Student: How does a binder grip helices whose greasy side chains lie among charged ones? It has to cover the former without stranding the latter away from water. Our target is the transcription factor Pcc1 from Caldivirga.

Target sequence: MTSRVSDSEPIEVSIRLRLSEDNEVVYRVFKVMEPEFKFKRGMVSTYLSNGDVVVVIKASDINSARSLINGVLKHIYLILSLQSGN

Starting nanobody: EVQLLESGGGEVQPGGSLRLSCAASGFTYIILAQSWYRQAPGKQREWVSTIYLLGTTQYAESVKGRFTISRDNAKNTLYLQMSSLRAEDTAVYYCAKLVLPRGSPPLAIEEYWGQGTLVTVKP

Co-folded model of the target and the binder:
């Protein structure tokens, strides 16, 4: 069973994406993918803020944080690599 | 056009096993999530399992420990390995995919469904 004691000082990282377009679609992609970031020691939450996509990572330790950050960056890369120049 | 085709359904005795497949065809795309749903006669369609882009899986409580979702990315095929089958598993099983298709301006999430494959667990 997981611990009942909440973390008193979790690691929090925010990644803000300022996109010229497609911010709502990118937001919806991250919302769909949130379960993929779920670990015992962390979570990912996604918001729209003034037209930007903000991805907030909370983790209980630095190894979990690194893993979540890498996962988020991989998704950003995949989504943006489909945006070819028109 | 993207097409999804389920196969592997059939009749099976209680406690038996079946493996469902969902083959996809069409243009290249990123598959965000792939799911199995089922619909028993007279009931609403219910979610069974999902596998996400990076391999994370989720299962409905009613199938945990008995069903395993998997995929073969090279063959663009989704699987559902069903074991310890029970009468309540009798249903039409559907695959569904949430995708980002290449070359769609602007970017859009699209949802595709198969036509379904029948699984019958004999009494």
């Amino acid at each position: 069973m997981t611990s009942r004691v909440s973390d008193s000082e979790p690691i929090e990282v925010s990644i803000r994406l300022r996109l010229s377009e497609d911010n709502e679609v990118v937001y919806r992609v991250f919302k769909v993918m949130e379960p993929e970031f779920k670990f015992k020691r962390g979570m990912v939450s996604t918001y729209l803020s003034n037209g930007d996509v903000v991805v907030v990572i909370k983790a209980s330790d630095i190894n979990s944080a690194r893993s979540l950050i890498n996962g988020v960056l991989k998704h950003i890369y995949l989504i943006l690599s489909l945006q070819s120049g028109n | 056009e993207v097409q999804l085709l389920e196969s592997g359904g059939g009749e099976v005795q209680p406690g038996g096993s079946l493996r469902l497949s969902c083959a996809a065809s069409g243009f290249t795309y990123i598959i965000l999530a792939q799911s199995w749903y089922r619909q028993a006669p007279g009931k609403q369609r219910e979610w069974v399992s999902t596998i996400y882009l990076l391999g994370t899986t989720q299962y409905a409580e009613s199938v945990k420990g008995r069903f395993t979702i998997s995929r073969d990315n090279a063959k663009n095929t989704l699987y559902l390995q069903m074991s310890s089958l029970r009468a309540e598993d009798t249903a039409v099983y559907y695959c569904a995919k949430l995708v980002l298709p290449r070359g769609s301006p602007p970017l859009a999430i699209e949802e595709y469904w198969g036509q379904g494959t029948l699984v019958t667990v004999k009494p």

Tutor: Every structure and binding effect here is computed, not measured. Numbering runs sequentially along each chain, without an antibody scheme. Initially, the binder's CDR1 loop meets target V29, M33 and L82, CDR2 surrounds target E36, and CDR3 reaches target D22, V25 and L82.

Student: Say we mutate L to V at position 32 and T to Y at position 56. Gain, loss, or no real change?

Tutor: A predicted loss. Binder L32 rests against target V29 and M33, and binder T56 hydrogen-bonds through its backbone to target E36. The mutant cannot be placed reliably, so contacts cannot say which mutation hurts.

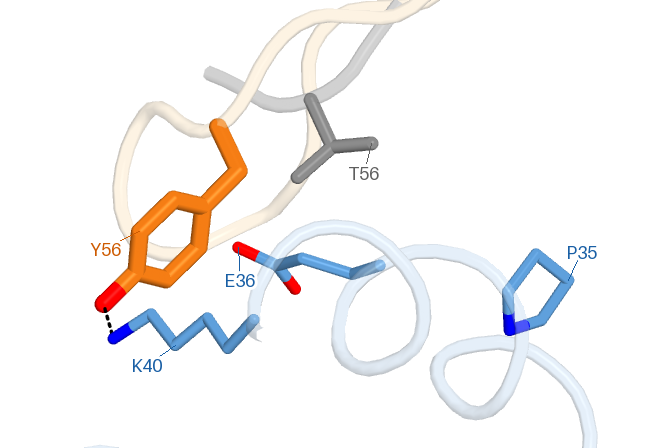
T to Y at position 56 near target P35, E36 and K40, with the old side chain gray, the new orange and target residues blue. In every panel, a dashed line is a polar contact in that particular model; some don't hold up in repeat predictions, and the text doesn't count them.

Student: Should I expect I to L at position 30, with S to G at position 104, to change binding?

Tutor: Yes, expect a change for the better; this becomes the working design. Binder residue 30 shifts from target L82 to L78, while binder G104 grazes target L82 and Q83. Leucine's branching may fit better, though neither mutation is isolated.

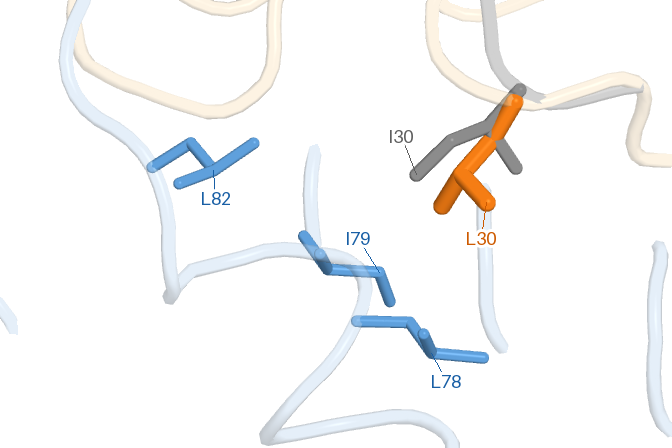
I to L at position 30, with target L78, I79 and L82.

Student: Would I to M at position 109 be a step backward?

Tutor: No, a predicted step forward, and it stays. This CDR3 residue keeps target R28 and V29 and trades V25 for V32. Flexible, unbranched methionine probably settles more easily along the helix.

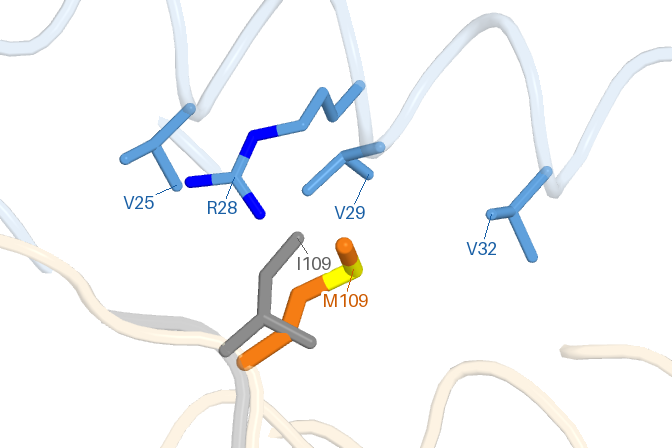
I to M at position 109, with target V25, R28, V29 and V32.

Student: With L to G at position 107, would the binder be expected to hold more firmly?

Tutor: No, far less firmly in the prediction. Binder L107 covers target D22, V25 and Q83 and hydrogen-bonds to D22 through its backbone. Glycine merely brushes target R28, presumably leaving that patch bare and the loop looser.

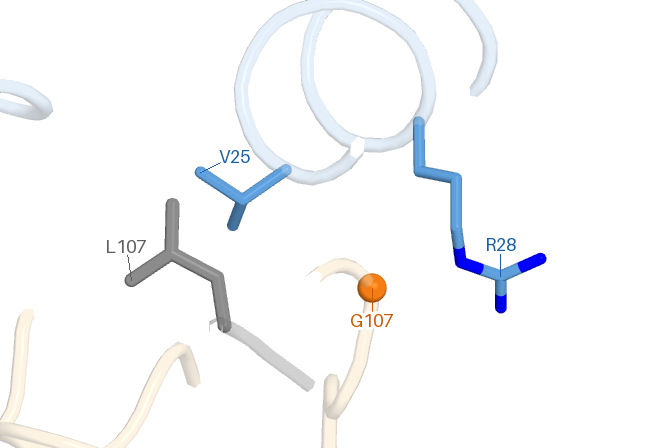
L to G at position 107 near target V25 and R28, with the old binder overlaid on the new pose.

Student: Is weaker binding predicted for Y to V at position 52 and G to I at position 55?

Tutor: Yes, predicted binding is much weaker. Binder Y52 spans target M33, P35 and E36, and binder G55 offers E36 a backbone hydrogen bond. Lost coverage or crowding could be responsible, but no dependable structure emerges to tell.

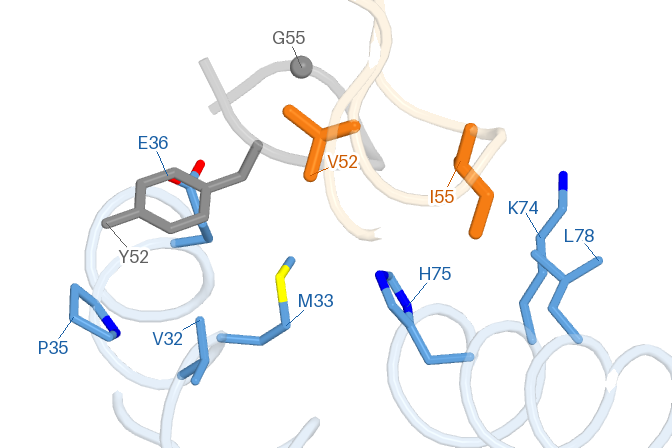
Y to V at position 52 and G to I at position 55, with target M33, P35 and E36.

Student: Do L to T at position 32 and L to F at position 98 make the binder stickier?

Tutor: No, it is predicted to be far less sticky. Binder T32 keeps target V29 and adds M33, while binder F98 loses leucine's faint touch on target V32. That hardly explains the drop, though burying threonine's hydroxyl could be costly.

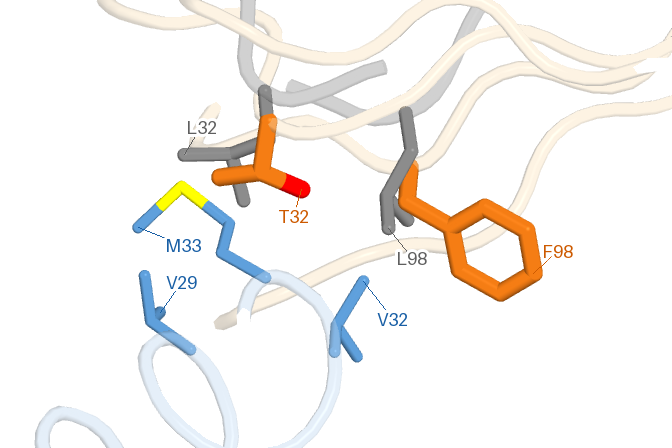
L to T at position 32 and L to F at position 98, with target V29, V32 and M33.

Student: Take P to Y at position 101 and P to R at position 106. Gain or loss?

Tutor: A computed gain, and both are kept. Binder R106 forms a salt bridge with target E21, while binder Y101 skims target L82. Binder R102 also gains a salt bridge to target D22 and a hydrogen bond to target L82's backbone. Removing prolines may let CDR3 rearrange along this acidic edge.

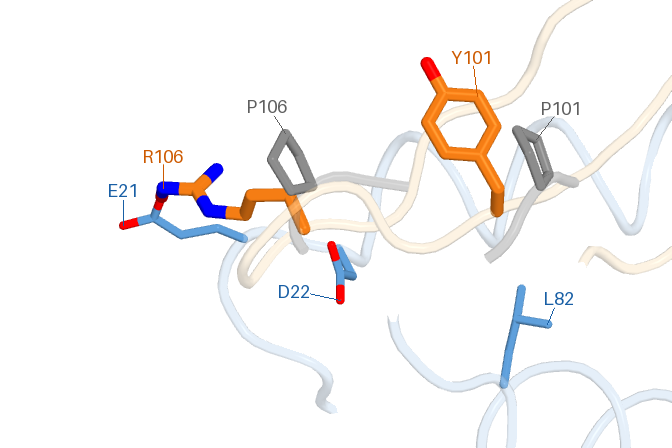
P to Y at position 101 and P to R at position 106, with target E21, D22 and L82.

Student: Should T to G at position 28 and I to S at position 31 leave binding intact, or change it?

Tutor: Change it for the better, by prediction, so both join the working design. Binder G28 only grazes target L82 and Q83, and binder residue 31 has no lasting contact before or after. The contacts leave this gain unexplained.

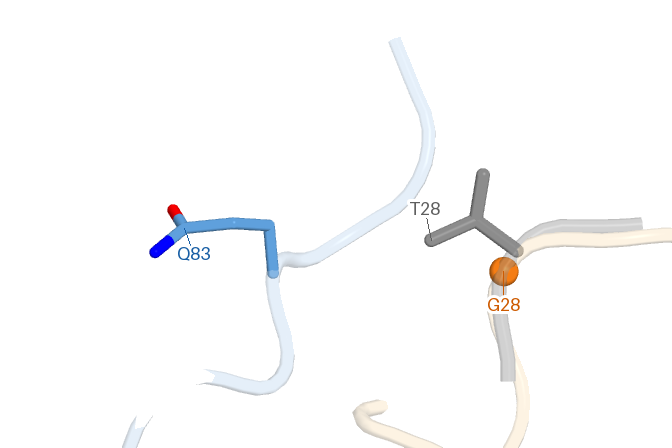
T to G at position 28, with target Q83.

Student: Would Y to I at position 52 and L to N at position 53 be a setback?

Tutor: Yes, modelled binding worsens. Binder I52 loses target M33, and binder N53 exchanges packing against target L78 for a backbone hydrogen bond to E36. The bond apparently cannot repay the lost nonpolar contact.

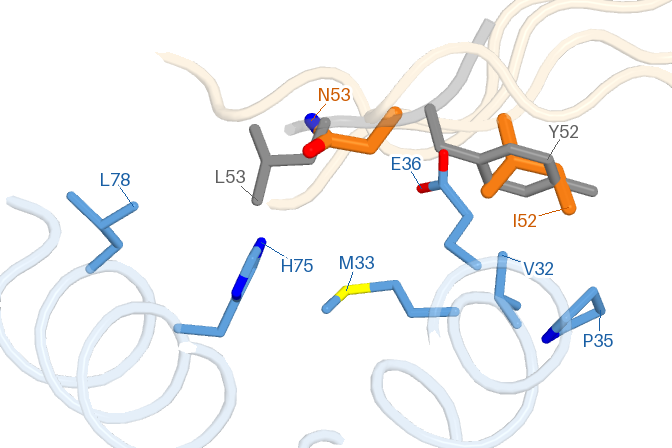
Y to I at position 52 and L to N at position 53, with target M33, E36 and L78.

Student: Given L to W at position 54 and R to A at position 106, would the grip tighten?

Tutor: No, the predicted grip loosens. Binder W54 keeps leucine's contacts, adding target L78 and a hydrogen bond to H75, but binder A106 scarcely reaches target E21, where arginine rests. Either mutation could be responsible.

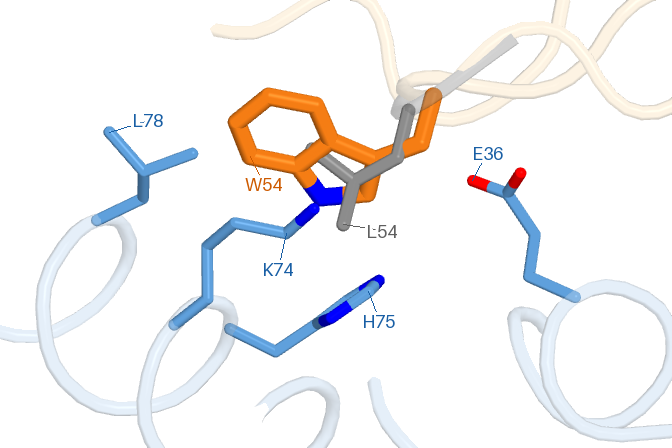
L to W at position 54, with target E36, K74, H75 and L78.

Student: Would you anticipate poorer predicted binding with L to N at position 30 and L to R at position 53?

Tutor: Yes, that is the prediction. Binder R53 still meets target L78, but binder N30 largely withdraws from target L78, I79 and L82. A polar amide probably suits that greasy patch poorly. Binder R102 also loses its salt bridge.

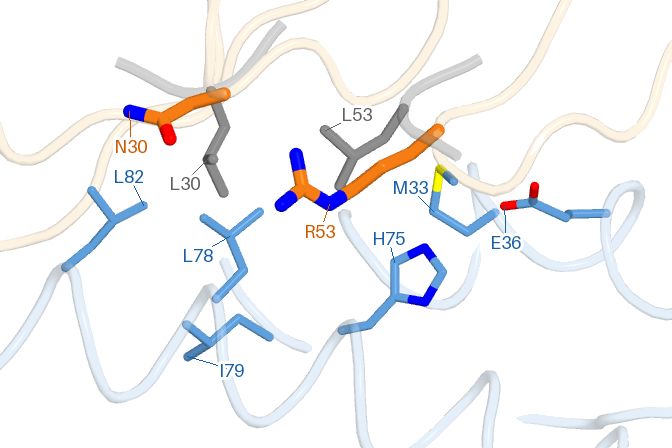
L to N at position 30 and L to R at position 53, with target L78, I79 and L82.

Student: Do L to Y at position 30 and R to F at position 102 add stickiness?

Tutor: No, computed stickiness falls. Binder Y30 misses target I79. Binder F102 leans on target L82 but cannot reproduce arginine's salt bridge to target D22 or its hydrogen bond to L82's backbone.

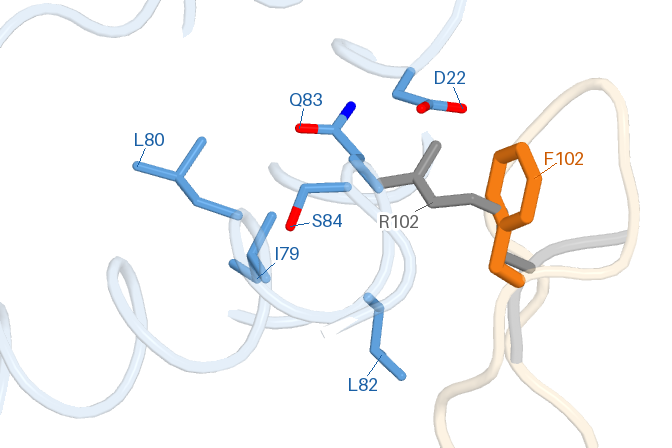
R to F at position 102, with target D22, L82, Q83 and S84.

Student: Say we introduce A to I at position 33. Gain, loss, or neither?

Tutor: No real predicted change, so alanine stays. Binder I33 newly reaches target V32 and M33, but binder L32 loses M33 and binder Q58 loses target P35. The exchanges seem to cancel.

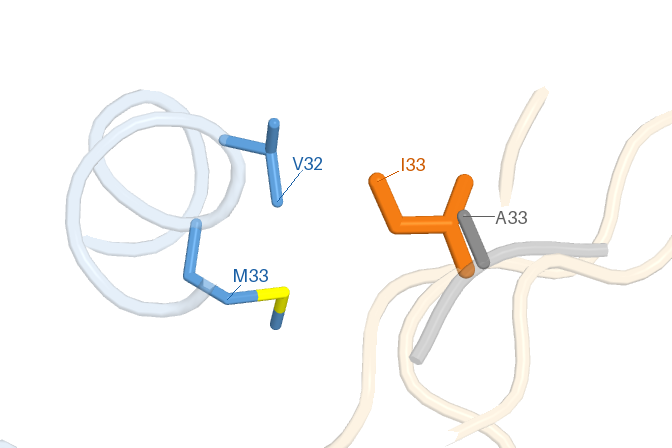
A to I at position 33, with target V32 and M33.

Student: Should I expect R to K at position 106 to leave binding intact?

Tutor: Yes, expect it intact; the working design keeps arginine. Both lie against target E21, suggesting that either long, positive side chain serves.

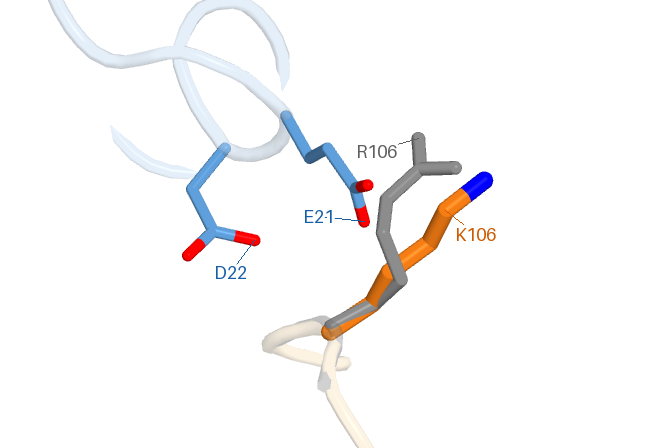
R to K at position 106, with target E21 and D22.

Student: Would L to V at position 100 and L to N at position 107 be a step backward?

Tutor: Yes, predicted binding worsens sharply. Binder V100 keeps target V29 but loses I79 and L82, while binder N107 leaves target D22, V25 and L82. Backbone bonds from CDR2 to target E36 also vanish, so poorer CDR3 packing may unsettle the wider interface.

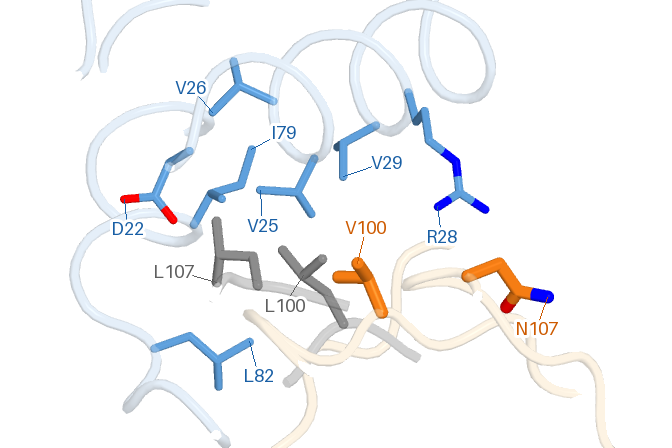
L to V at position 100 and L to N at position 107, with target D22, V25, I79 and L82.

Student: With L to F at position 30 and L to Y at position 107, would it be expected to hold more firmly?

Tutor: No, less firmly as modelled. Binder Y107 keeps leucine's contacts and adds a hydrogen bond to target I79's backbone. However, binder F30 loses I79 and binder R102 loses its salt bridge. The larger rings may displace their neighbours.

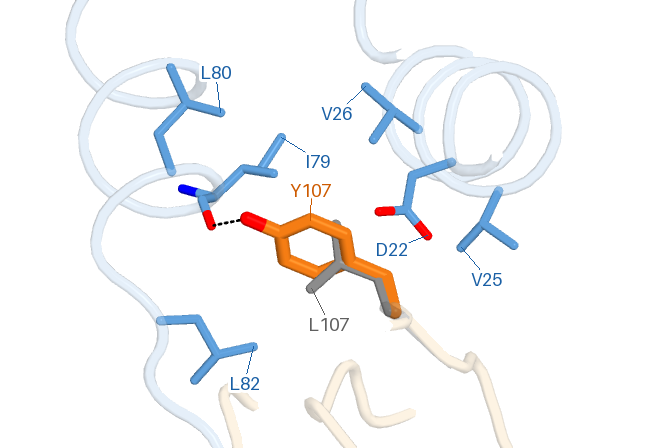
L to Y at position 107, with target D22, V25, I79 and L82.

Student: Is A to I at position 33 plus E to K at position 110 expected to bind less well than the working design?

Tutor: No, comparable binding is predicted, and neither is kept. Binder I33 again meets target V32 and M33 while other contacts slip. Binder residue 110 makes no lasting contact with either charge.

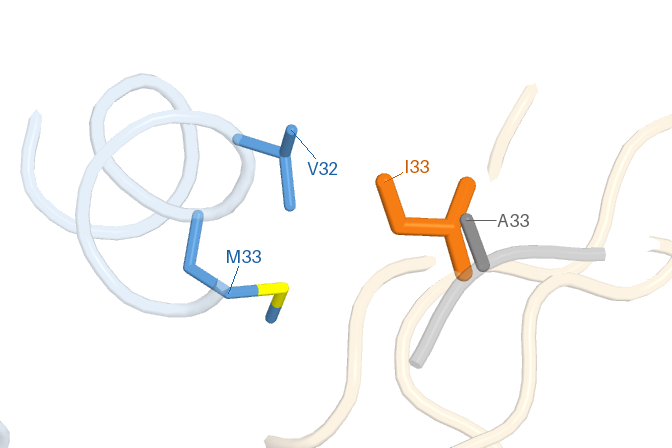
A to I at position 33, beside target V32 and M33.

Student: Do G to N at position 28 and G to S at position 104 make it stickier?

Tutor: No, about equally sticky by computation, so the glycines remain. Binder N28 only skims target L82 through G85, and binder S104 loses glycine's backbone hydrogen bond to target S84. Neither glycine appears essential.

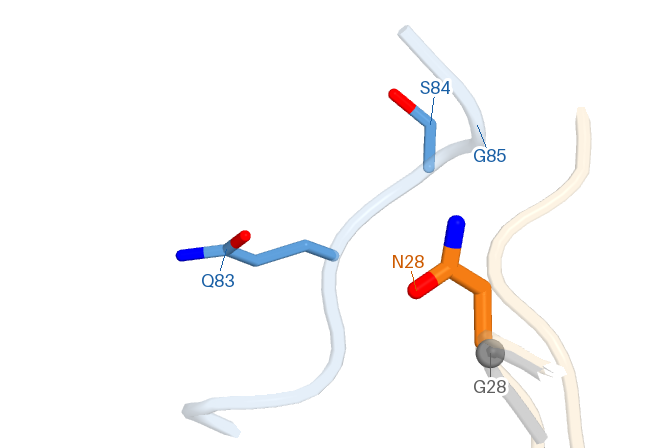
G to N at position 28, with target Q83, S84 and G85.

Student: Suppose we mutate Y to E at position 52. Gain or loss?

Tutor: A large predicted loss. Binder E52 gives up target M33 and P35 and puts negative charge beside target E36, whose bond to binder T56's backbone disappears. Repulsion probably compounds the lost packing.

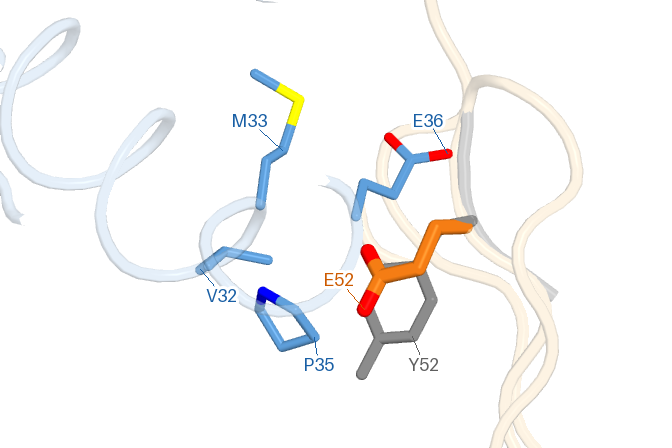
Y to E at position 52, with target M33, P35 and E36.

Student: Which design comes out best overall?

Tutor: The working design, predicted to bind far better than the start. It carries T to G at position 28, I to L at 30, I to S at 31, P to Y at 101, S to G at 104, P to R at 106 and I to M at 109.

Final sequence: EVQLLESGGGEVQPGGSLRLSCAASGFGYLSLAQSWYRQAPGKQREWVSTIYLLGTTQYAESVKGRFTISRDNAKNTLYLQMSSLRAEDTAVYYCAKLVLYRGGPRLAMEEYWGQGTLVTVKP

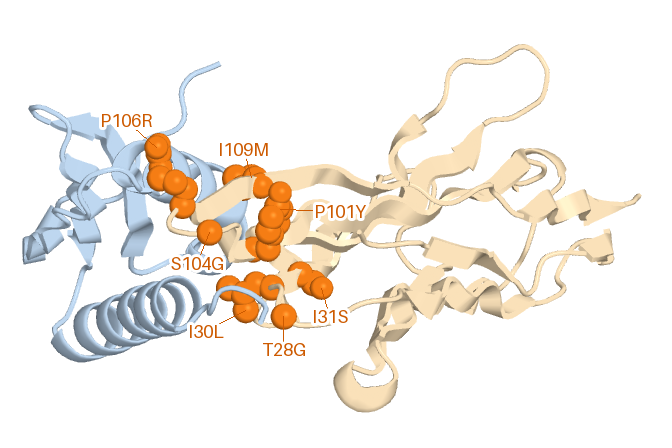
The whole final complex, target pale blue and binder pale orange, with side chains that differ from the start as orange spheres.

Student: So what does this target want from a binder?

Tutor: The predictions favor a fitted nonpolar core: binder leucines at 30, 32, 100 and 107 over target V25, V29, M33, L78, I79 and L82, with binder M109 alongside. Around target E36, they favor binder Y52 and backbone hydrogen bonds from binder positions 54 to 56. Facing target D22 and E21, they favor binder R102 and arginine or lysine at 106. Single mutations support the choices at 52, 107 and 109; most others rest on paired mutations and contacts.

They disfavor shrinking the core leucines or making them polar, and placing an acid beside target E36. Extra bulk deserves caution too: steps with aromatic rings at binder positions 30, 54, 98, 102 or 107 all weaken predicted binding, even where new contacts appear.